Student: The target is a bacterial DUF2442 domain-containing protein: MLISVKDVKPLKNYELLLSFDNCEMRIFDMKPYLNKGIYKELKDVTLFESVKVSFDSIEWKNHIDIDPEFLYFKSKPYLI

The starting binder is a nanobody: EVQLVESGGGLVQAGGSLRLSCVASGITDPDAALAWYRQPPGNERDWVATILRKYTQYADSVKGRFTVSRDNAKNTLYLQMNSLEPEDTATYYCWDVQNKIWGQGTLVTVSS

Folding the sequences together gives this model.
Amino acid sequence: MLISVKDVKPLKNYELLLSFDNCEMRIFDMKPYLNKGIYKELKDVTLFESVKVSFDSIEWKNHIDIDPEFLYFKSKPYLI
Amino acid sequence: EVQLVESGGGLVQAGGSLRLSCVASGITDPDAALAWYRQPPGNERDWVATILRKYTQYADSVKGRFTVSRDNAKNTLYLQMNSLEPEDTATYYCWDVQNKIWGQGTLVTVSS
């Protein structure tokens, strides 16, 4: 499945609002991953809030990125 | 202090159109995610549409009939509602996704 992230907005409590090229907006919860490897650095709120779109996905200031299909399949549809 | 104030509601005949406004004071971020919700009489509040920058998403029930847009110079969110149906009767609310703040609502009544 080809999917690209078009926009990202960091929210409170380590969540991300994501807009995908299939016209869906989804919420990705980063908390389950904050104890894993390089993602531990993202506990720093300032770093977490540095997220931006990069190529077809997202990237933080320290060059951590996440696969766009992972973001899509592990996120929930935006509702409420 | 963030405040959201909706306006533009009223009585309209089925098939008609109406444009709602939500003035957002205290929001200085042009990239803030904003949304419209509606609450039909006696029912729960339902999501209608969300805008993040230039990207939009709509509930299936309004897709093709409603358009959300934003004028950052006026700090105003709009909802253009076309081809209105009696089932669109509701109080419409503006919502700030990041700050979790509701507006006061504006009533839309669609008569047959």
């Amino acid at each position: 499945m080809l999917i690209s992230v078009k926009d990202v907005k960091p929210l409170k409590n380590y969540e991300l609002l994501l807009s995908f090229d299939n016209c869906e907006m989804r919420i990705f919860d980063m908390k389950p991953y904050l104890n894993k490897g390089i993602y531990k650095e993202l506990k720093d709120v300032t770093l977490f809030e540095s997220v931006k779109v990069s190529f077809d996905s997202i990237e933080w200031k320290n060059h951590i990125d996440i696969d766009p299909e992972f973001l899509y399949f592990k996120s929930k549809p935006y509702l409420i | 202090e963030v405040q959201l104030v909706e306006s533009g509601g009223g009585l309209v005949q089925a098939g008609g159109s109406l444009r709602l406004s939500c003035v957002a004071s205290g929001i200085t971020d042009p990239d803030a995610a904003l949304a419209w919700y509606r609450q039909p009489p006696g029912n729960e509040r339902d999501w209608v549409a969300t805008i993040l920058r230039k990207y939009t998403q709509y509930a299936d029930s309004v897709k093709g009939r409603f358009t959300v847009s934003r004028d950052n110079a006026k700090n105003t969110l709009y909802l253009q509602m076309n081809s209105l149906e009696p089932e669109d009767t509701a109080t419409y609310y503006c919502w700030d996704v990041q700050n979790k703040i509701w507006g006061q609502g504006t009533l839309v009544t669609v008569s047959s």

Tutor: All the structures and outcomes here come from prediction rather than measurement, so real binding may differ.

Student: Numbering each chain sequentially, the binder's L52 in CDR2 rests against target D7, K9 and L17. Is L52K a favourable swap?

Tutor: No, it is predicted to be unfavourable, and the binder has no reliable placement. A positive charge probably sits poorly beside target K9 and the greasy L17.

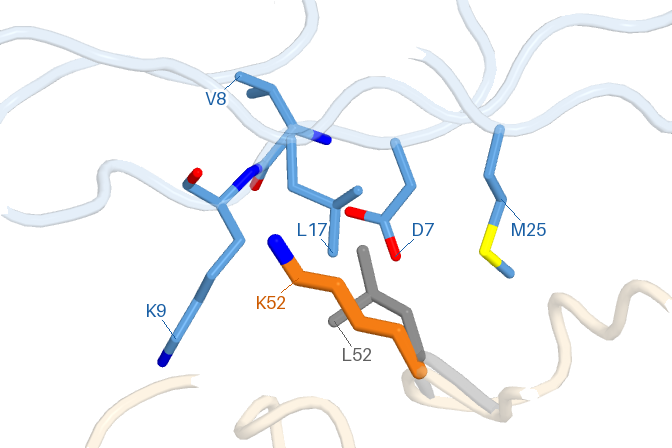
L52K laid onto the earlier pose near target D7, K9 and L17, with the old side chain gray, the new one orange and target residues blue. In every panel, a dashed line is a polar contact in that particular model; some don't hold up in repeat predictions, and the text doesn't count them.

Student: Will L52I, facing those same residues, let the binder engage more strongly?

Tutor: No, less strongly than the start, by prediction, and the pose is again uncertain. Isoleucine is just as hydrophobic but branches nearer the backbone, so shape seems to matter too.

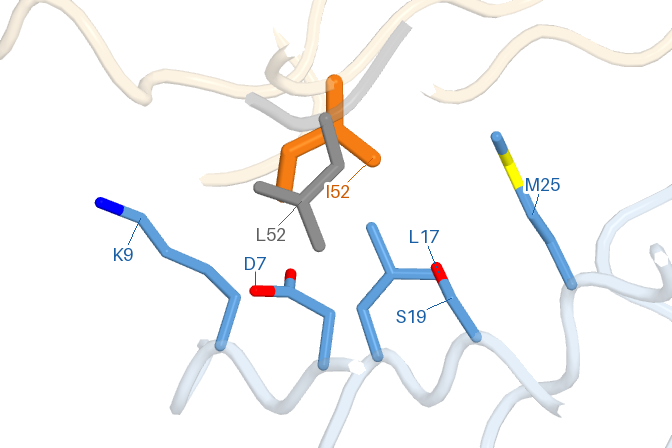
L52I with target D7, K9, L17, S19 and M25.

Student: Binder R53 in CDR2 forms a salt bridge with target D7, hydrogen-bonds to V8's backbone and lies near K9. Which way does R53S move binding?

Tutor: Upward, in the prediction, making this the best design so far. Serine keeps only a contact with D7, but relief from repulsion by K9 may outweigh the lost bonds. Elsewhere some packing is traded, and binder T50 gains a hydrogen bond to target Y78.

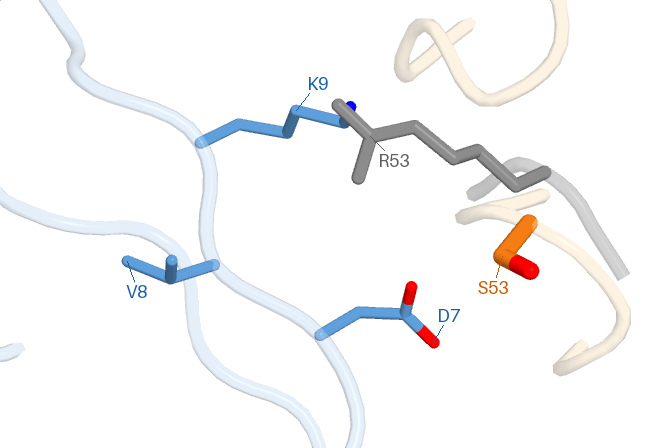
R53S with target D7, V8 and K9.

Student: In that design, A33 in CDR1 grazes target L17, L52 contacts D7, K9, L17 and M25, and S53 touches D7. Would dropping A33D+L52V+S53G mean missing a better binder?

Tutor: No, predicted binding falls sharply, with no dependable pose. A charge near L17, a shorter side chain at 52 or a floppier loop could each hurt, but their effects cannot be separated.

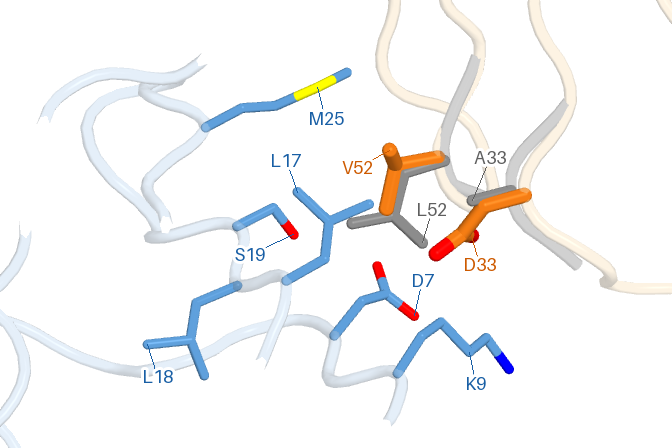
The L52V and A33D swaps laid onto the earlier pose near target D7, K9, L17 and M25.

Student: Binder V97 in CDR3 only brushes target L11, L17 and Y78. How does V97I alter the interaction?

Tutor: The modelled interaction is greatly diminished, and no convincing arrangement emerges. Such light contacts don't explain why one extra carbon costs so much.

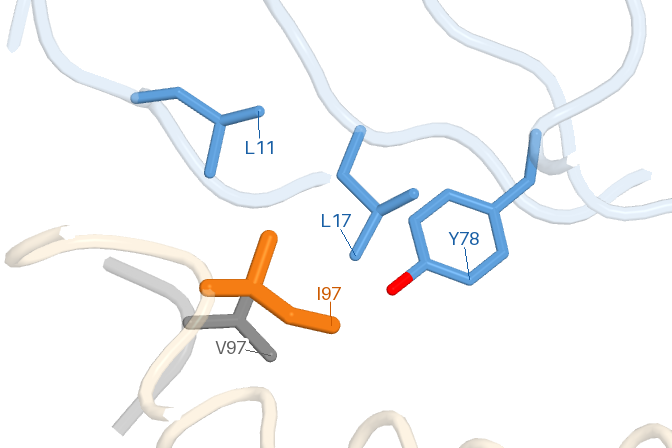
V97I with target L11, L17 and Y78.

Student: Binder I51 in CDR2 hardly reaches target M25. Is I51F favourable?

Tutor: No, it is predicted to be highly unfavourable, leaving the docking uncertain. This position usually faces into the nanobody, so a bulky ring may distort the loop.

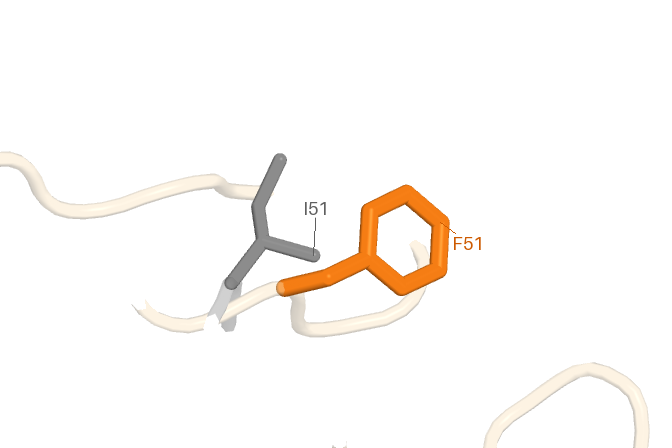
I51F, with no target residue near enough to be drawn.

Student: Binder T50 in CDR2 leans on target Y78 and hydrogen-bonds to it. Will T50V make the binder engage more strongly?

Tutor: No, weaker binding is expected, and the pose is unreliable. Valine has threonine's shape without its hydroxyl, which suggests that the polar group matters in this arrangement.

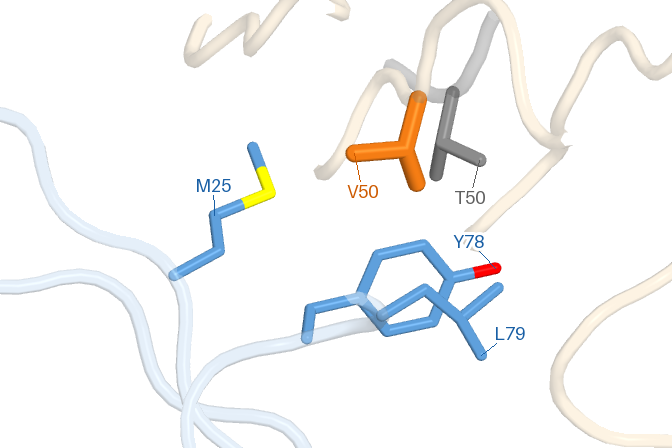
T50V with target M25, Y78 and L79.

Student: Binder K100 in CDR3 lies against target K12. In what direction does K100Y move binding?

Tutor: Predicted binding goes up, and this swap joins R53S in the best design so far. Tyrosine still contacts K12, probably more comfortably without a like charge. Binder Y55 also picks up target C23.

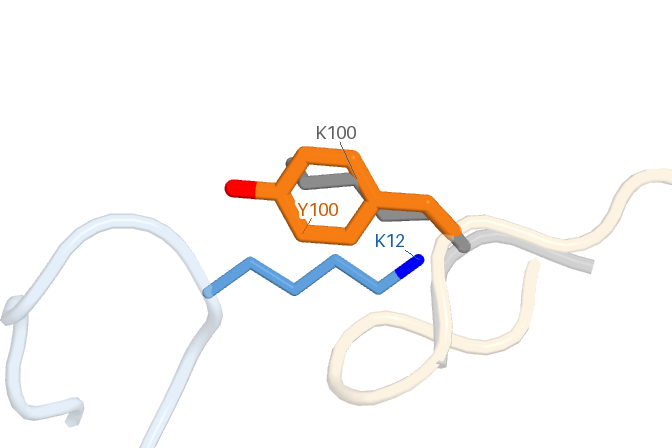
K100Y with target K12.

Student: With Y100 present, V97 still just skims target L11, L17 and Y78. If I skip V97I here, do I miss a better binder?

Tutor: No, the model shows a steep decline. Isoleucine does settle against L17 and Y78, so closer packing alone is not enough, and the contacts leave the loss unexplained.

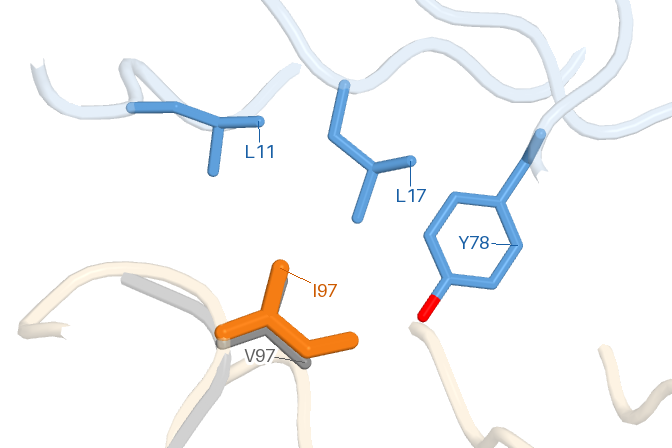
V97I in the Y100 binder, with target L11, L17 and Y78.

Student: Binder T50 now touches target M25 and Y78, keeping its hydrogen bond to Y78. What does T50D do to the interaction?

Tutor: It is predicted to diminish it severely, with no trustworthy pose. Aspartate is polar too, but burying a charge between methionine and an aromatic ring is likely to be costly.

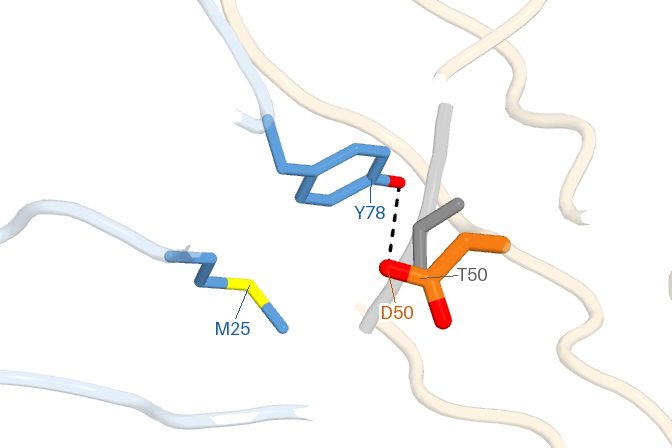
T50D with target M25 and Y78.

Student: Binder S53 now makes only glancing contact with target D7. Is S53V a favourable change?

Tutor: Yes, the prediction is favourable, giving a new best design so far. V53 packs against K9 and forms a backbone hydrogen bond to D7. The pose shifts: binder D31 bonds to K9, framework Y37 packs against I80, and framework W47 moves from Y78 and L79 to C23, while T50 loses its bond to Y78. Valine may suit the carbon stretch of K9 without repelling its charge.

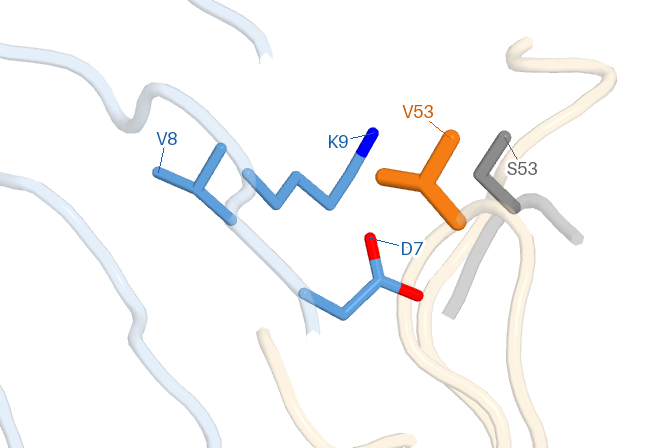
S53V with target D7, V8 and K9, the old binder laid onto the new pose.

Student: In this pose, V97 sits against target M25 and Y78, with a backbone hydrogen bond to Y78. Will V97I strengthen engagement here?

Tutor: No, the computed engagement is much weaker. I97 contacts L17 and Y78, without the M25 contact or the backbone bond. Binder W47 also loses C23 and Y100 loses Y78, so despite new contacts from CDR2, the larger side chain may unsettle this fit.

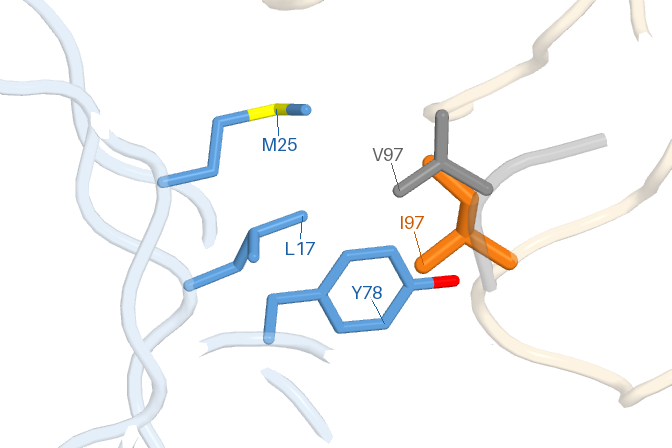
V97I in the V53 binder, with target L17, M25 and Y78.

Student: Binder Y55 in CDR2 rests on target K6 and makes a backbone hydrogen bond to D7. Which way does Y55A move binding?

Tutor: Far downward, according to the model. Alanine only grazes D7, S19 and M25. The pose shifts, returning binder W47 to Y78 and L79 and breaking V53's bond to D7. The ring may have been steadying this version of the interface.

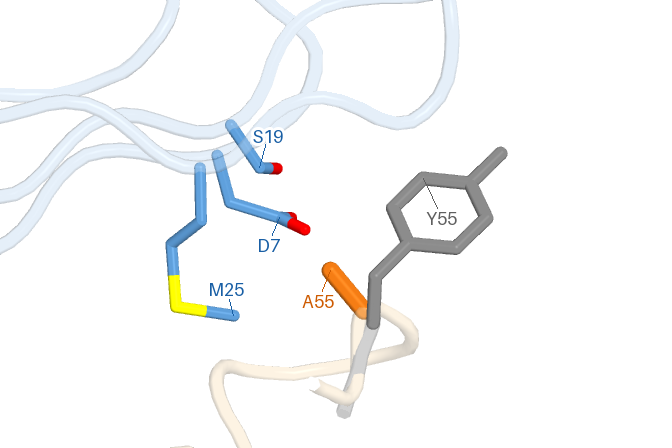
Y55A with target D7, S19 and M25, the old binder laid onto the new pose.

Student: In the best design so far, T50 touches target M25, Y55 holds K6 and D7, and V97 holds M25 and Y78. Would leaving out T50Y+Y55A+V97I mean missing a better binder?

Tutor: Yes, it is predicted to bind better, so all three swaps carry forward. Y50 reaches across S19, C23 and M25, hydrogen-bonding to S19 and the backbones of C23 and E24. A55 packs against K6 and D7, I97 against M25 and Y78, and both keep their predecessors' backbone bonds.

Y55A and V97I each hurt alone, so context matters. Y50 may anchor a pose that accommodates them, but T50Y never appears by itself, and the credit belongs to the combination.

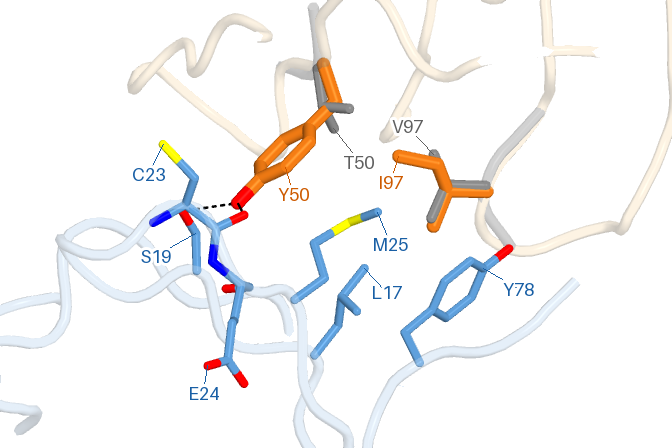
The T50Y and V97I swaps with target S19, C23, E24, M25 and Y78.

Student: Binder A55 now nestles against target K6 and D7, its backbone bonded to D7. How does A55R alter the interaction?

Tutor: The expected interaction is much diminished, and the binder finds no clear placement. Arginine could in principle pair with D7, but it may be too long here or be repelled by K6.

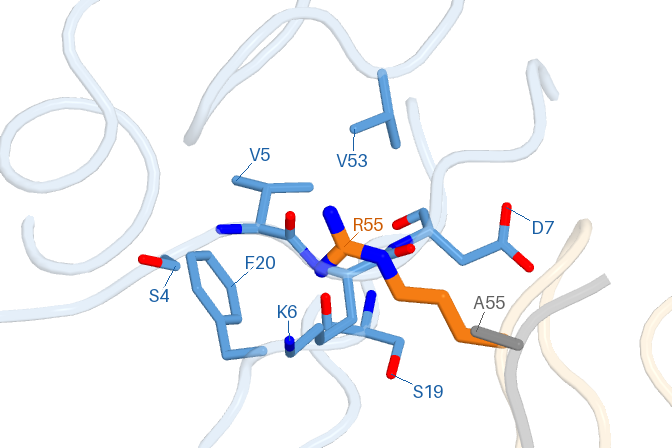
A55R laid onto the earlier pose near target K6, D7, S19 and F20.

Student: Binder Y100 now packs against target Y78 and I80 and hydrogen-bonds to L79's backbone. Is Y100V favourable?

Tutor: Yes, it is predicted to be favourable and becomes the best design so far, although valine makes no stable target contact. Binder A33 gains M25, Y37 bonds to I80's backbone, and D31 exchanges its bond to K9 for packing. L52's contact with D7 and V53's bond to it are lost. A smaller residue may let the binder settle differently, but the contacts offer no clear explanation.

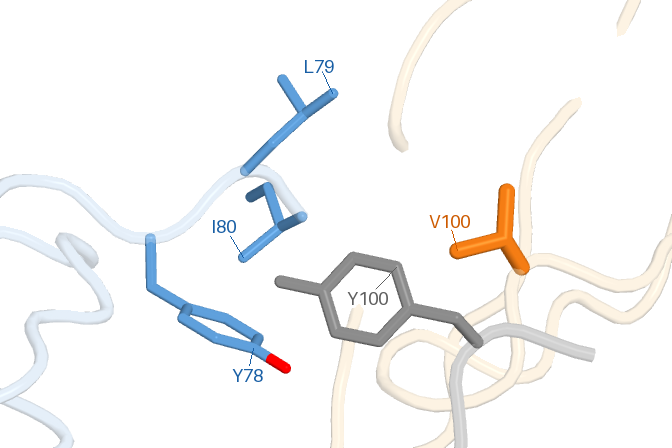
Y100V with target Y78, L79 and I80.

Student: Which design is best overall?

Tutor: That one, carrying T50Y+R53V+Y55A+V97I+K100V relative to the start. It is predicted to bind far better than the starting nanobody, with a confidently modelled interface: EVQLVESGGGLVQAGGSLRLSCVASGITDPDAALAWYRQPPGNERDWVAYILVKATQYADSVKGRFTVSRDNAKNTLYLQMNSLEPEDTATYYCWDIQNVIWGQGTLVTVSS

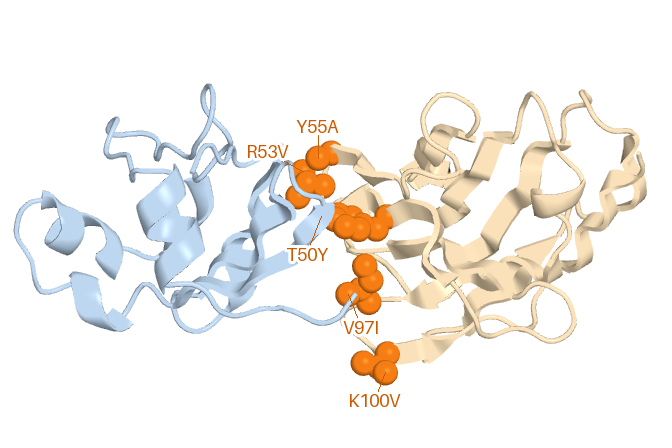
The whole final complex, with the target pale blue, the binder pale orange and side chains that differ from the start as orange spheres.

Student: What does this target want from a binder?

Tutor: The predictions favour mostly uncharged side chains covering the target's strands around L17, S19 and M25, extending to the loop at Y78 and I80. In the binder's CDR2, they favour leucine at 52, a compact hydrophobic residue at 53 against D7 and K9, and the original isoleucine at 51. Tyrosine at 50 supplies both packing and hydrogen bonds, in company with alanine at 55 and isoleucine at 97.

Around that centre, framework Y37 and W47 pack against target I80, binder D29 forms a salt bridge with K9, and Q98 hydrogen-bonds to K9. Binder Q57 bonds to S19 and F20, while the backbone at 54 and 55 holds D7. Position 100 does well with valine and needs no direct contact.

The predictions argue against positive charge at binder positions 52, 53, 55 and 100, which lie near target lysines in at least some poses. They also disfavour aspartate or valine at 50, phenylalanine at 51, isoleucine at 52, and either Y55A or V97I made alone.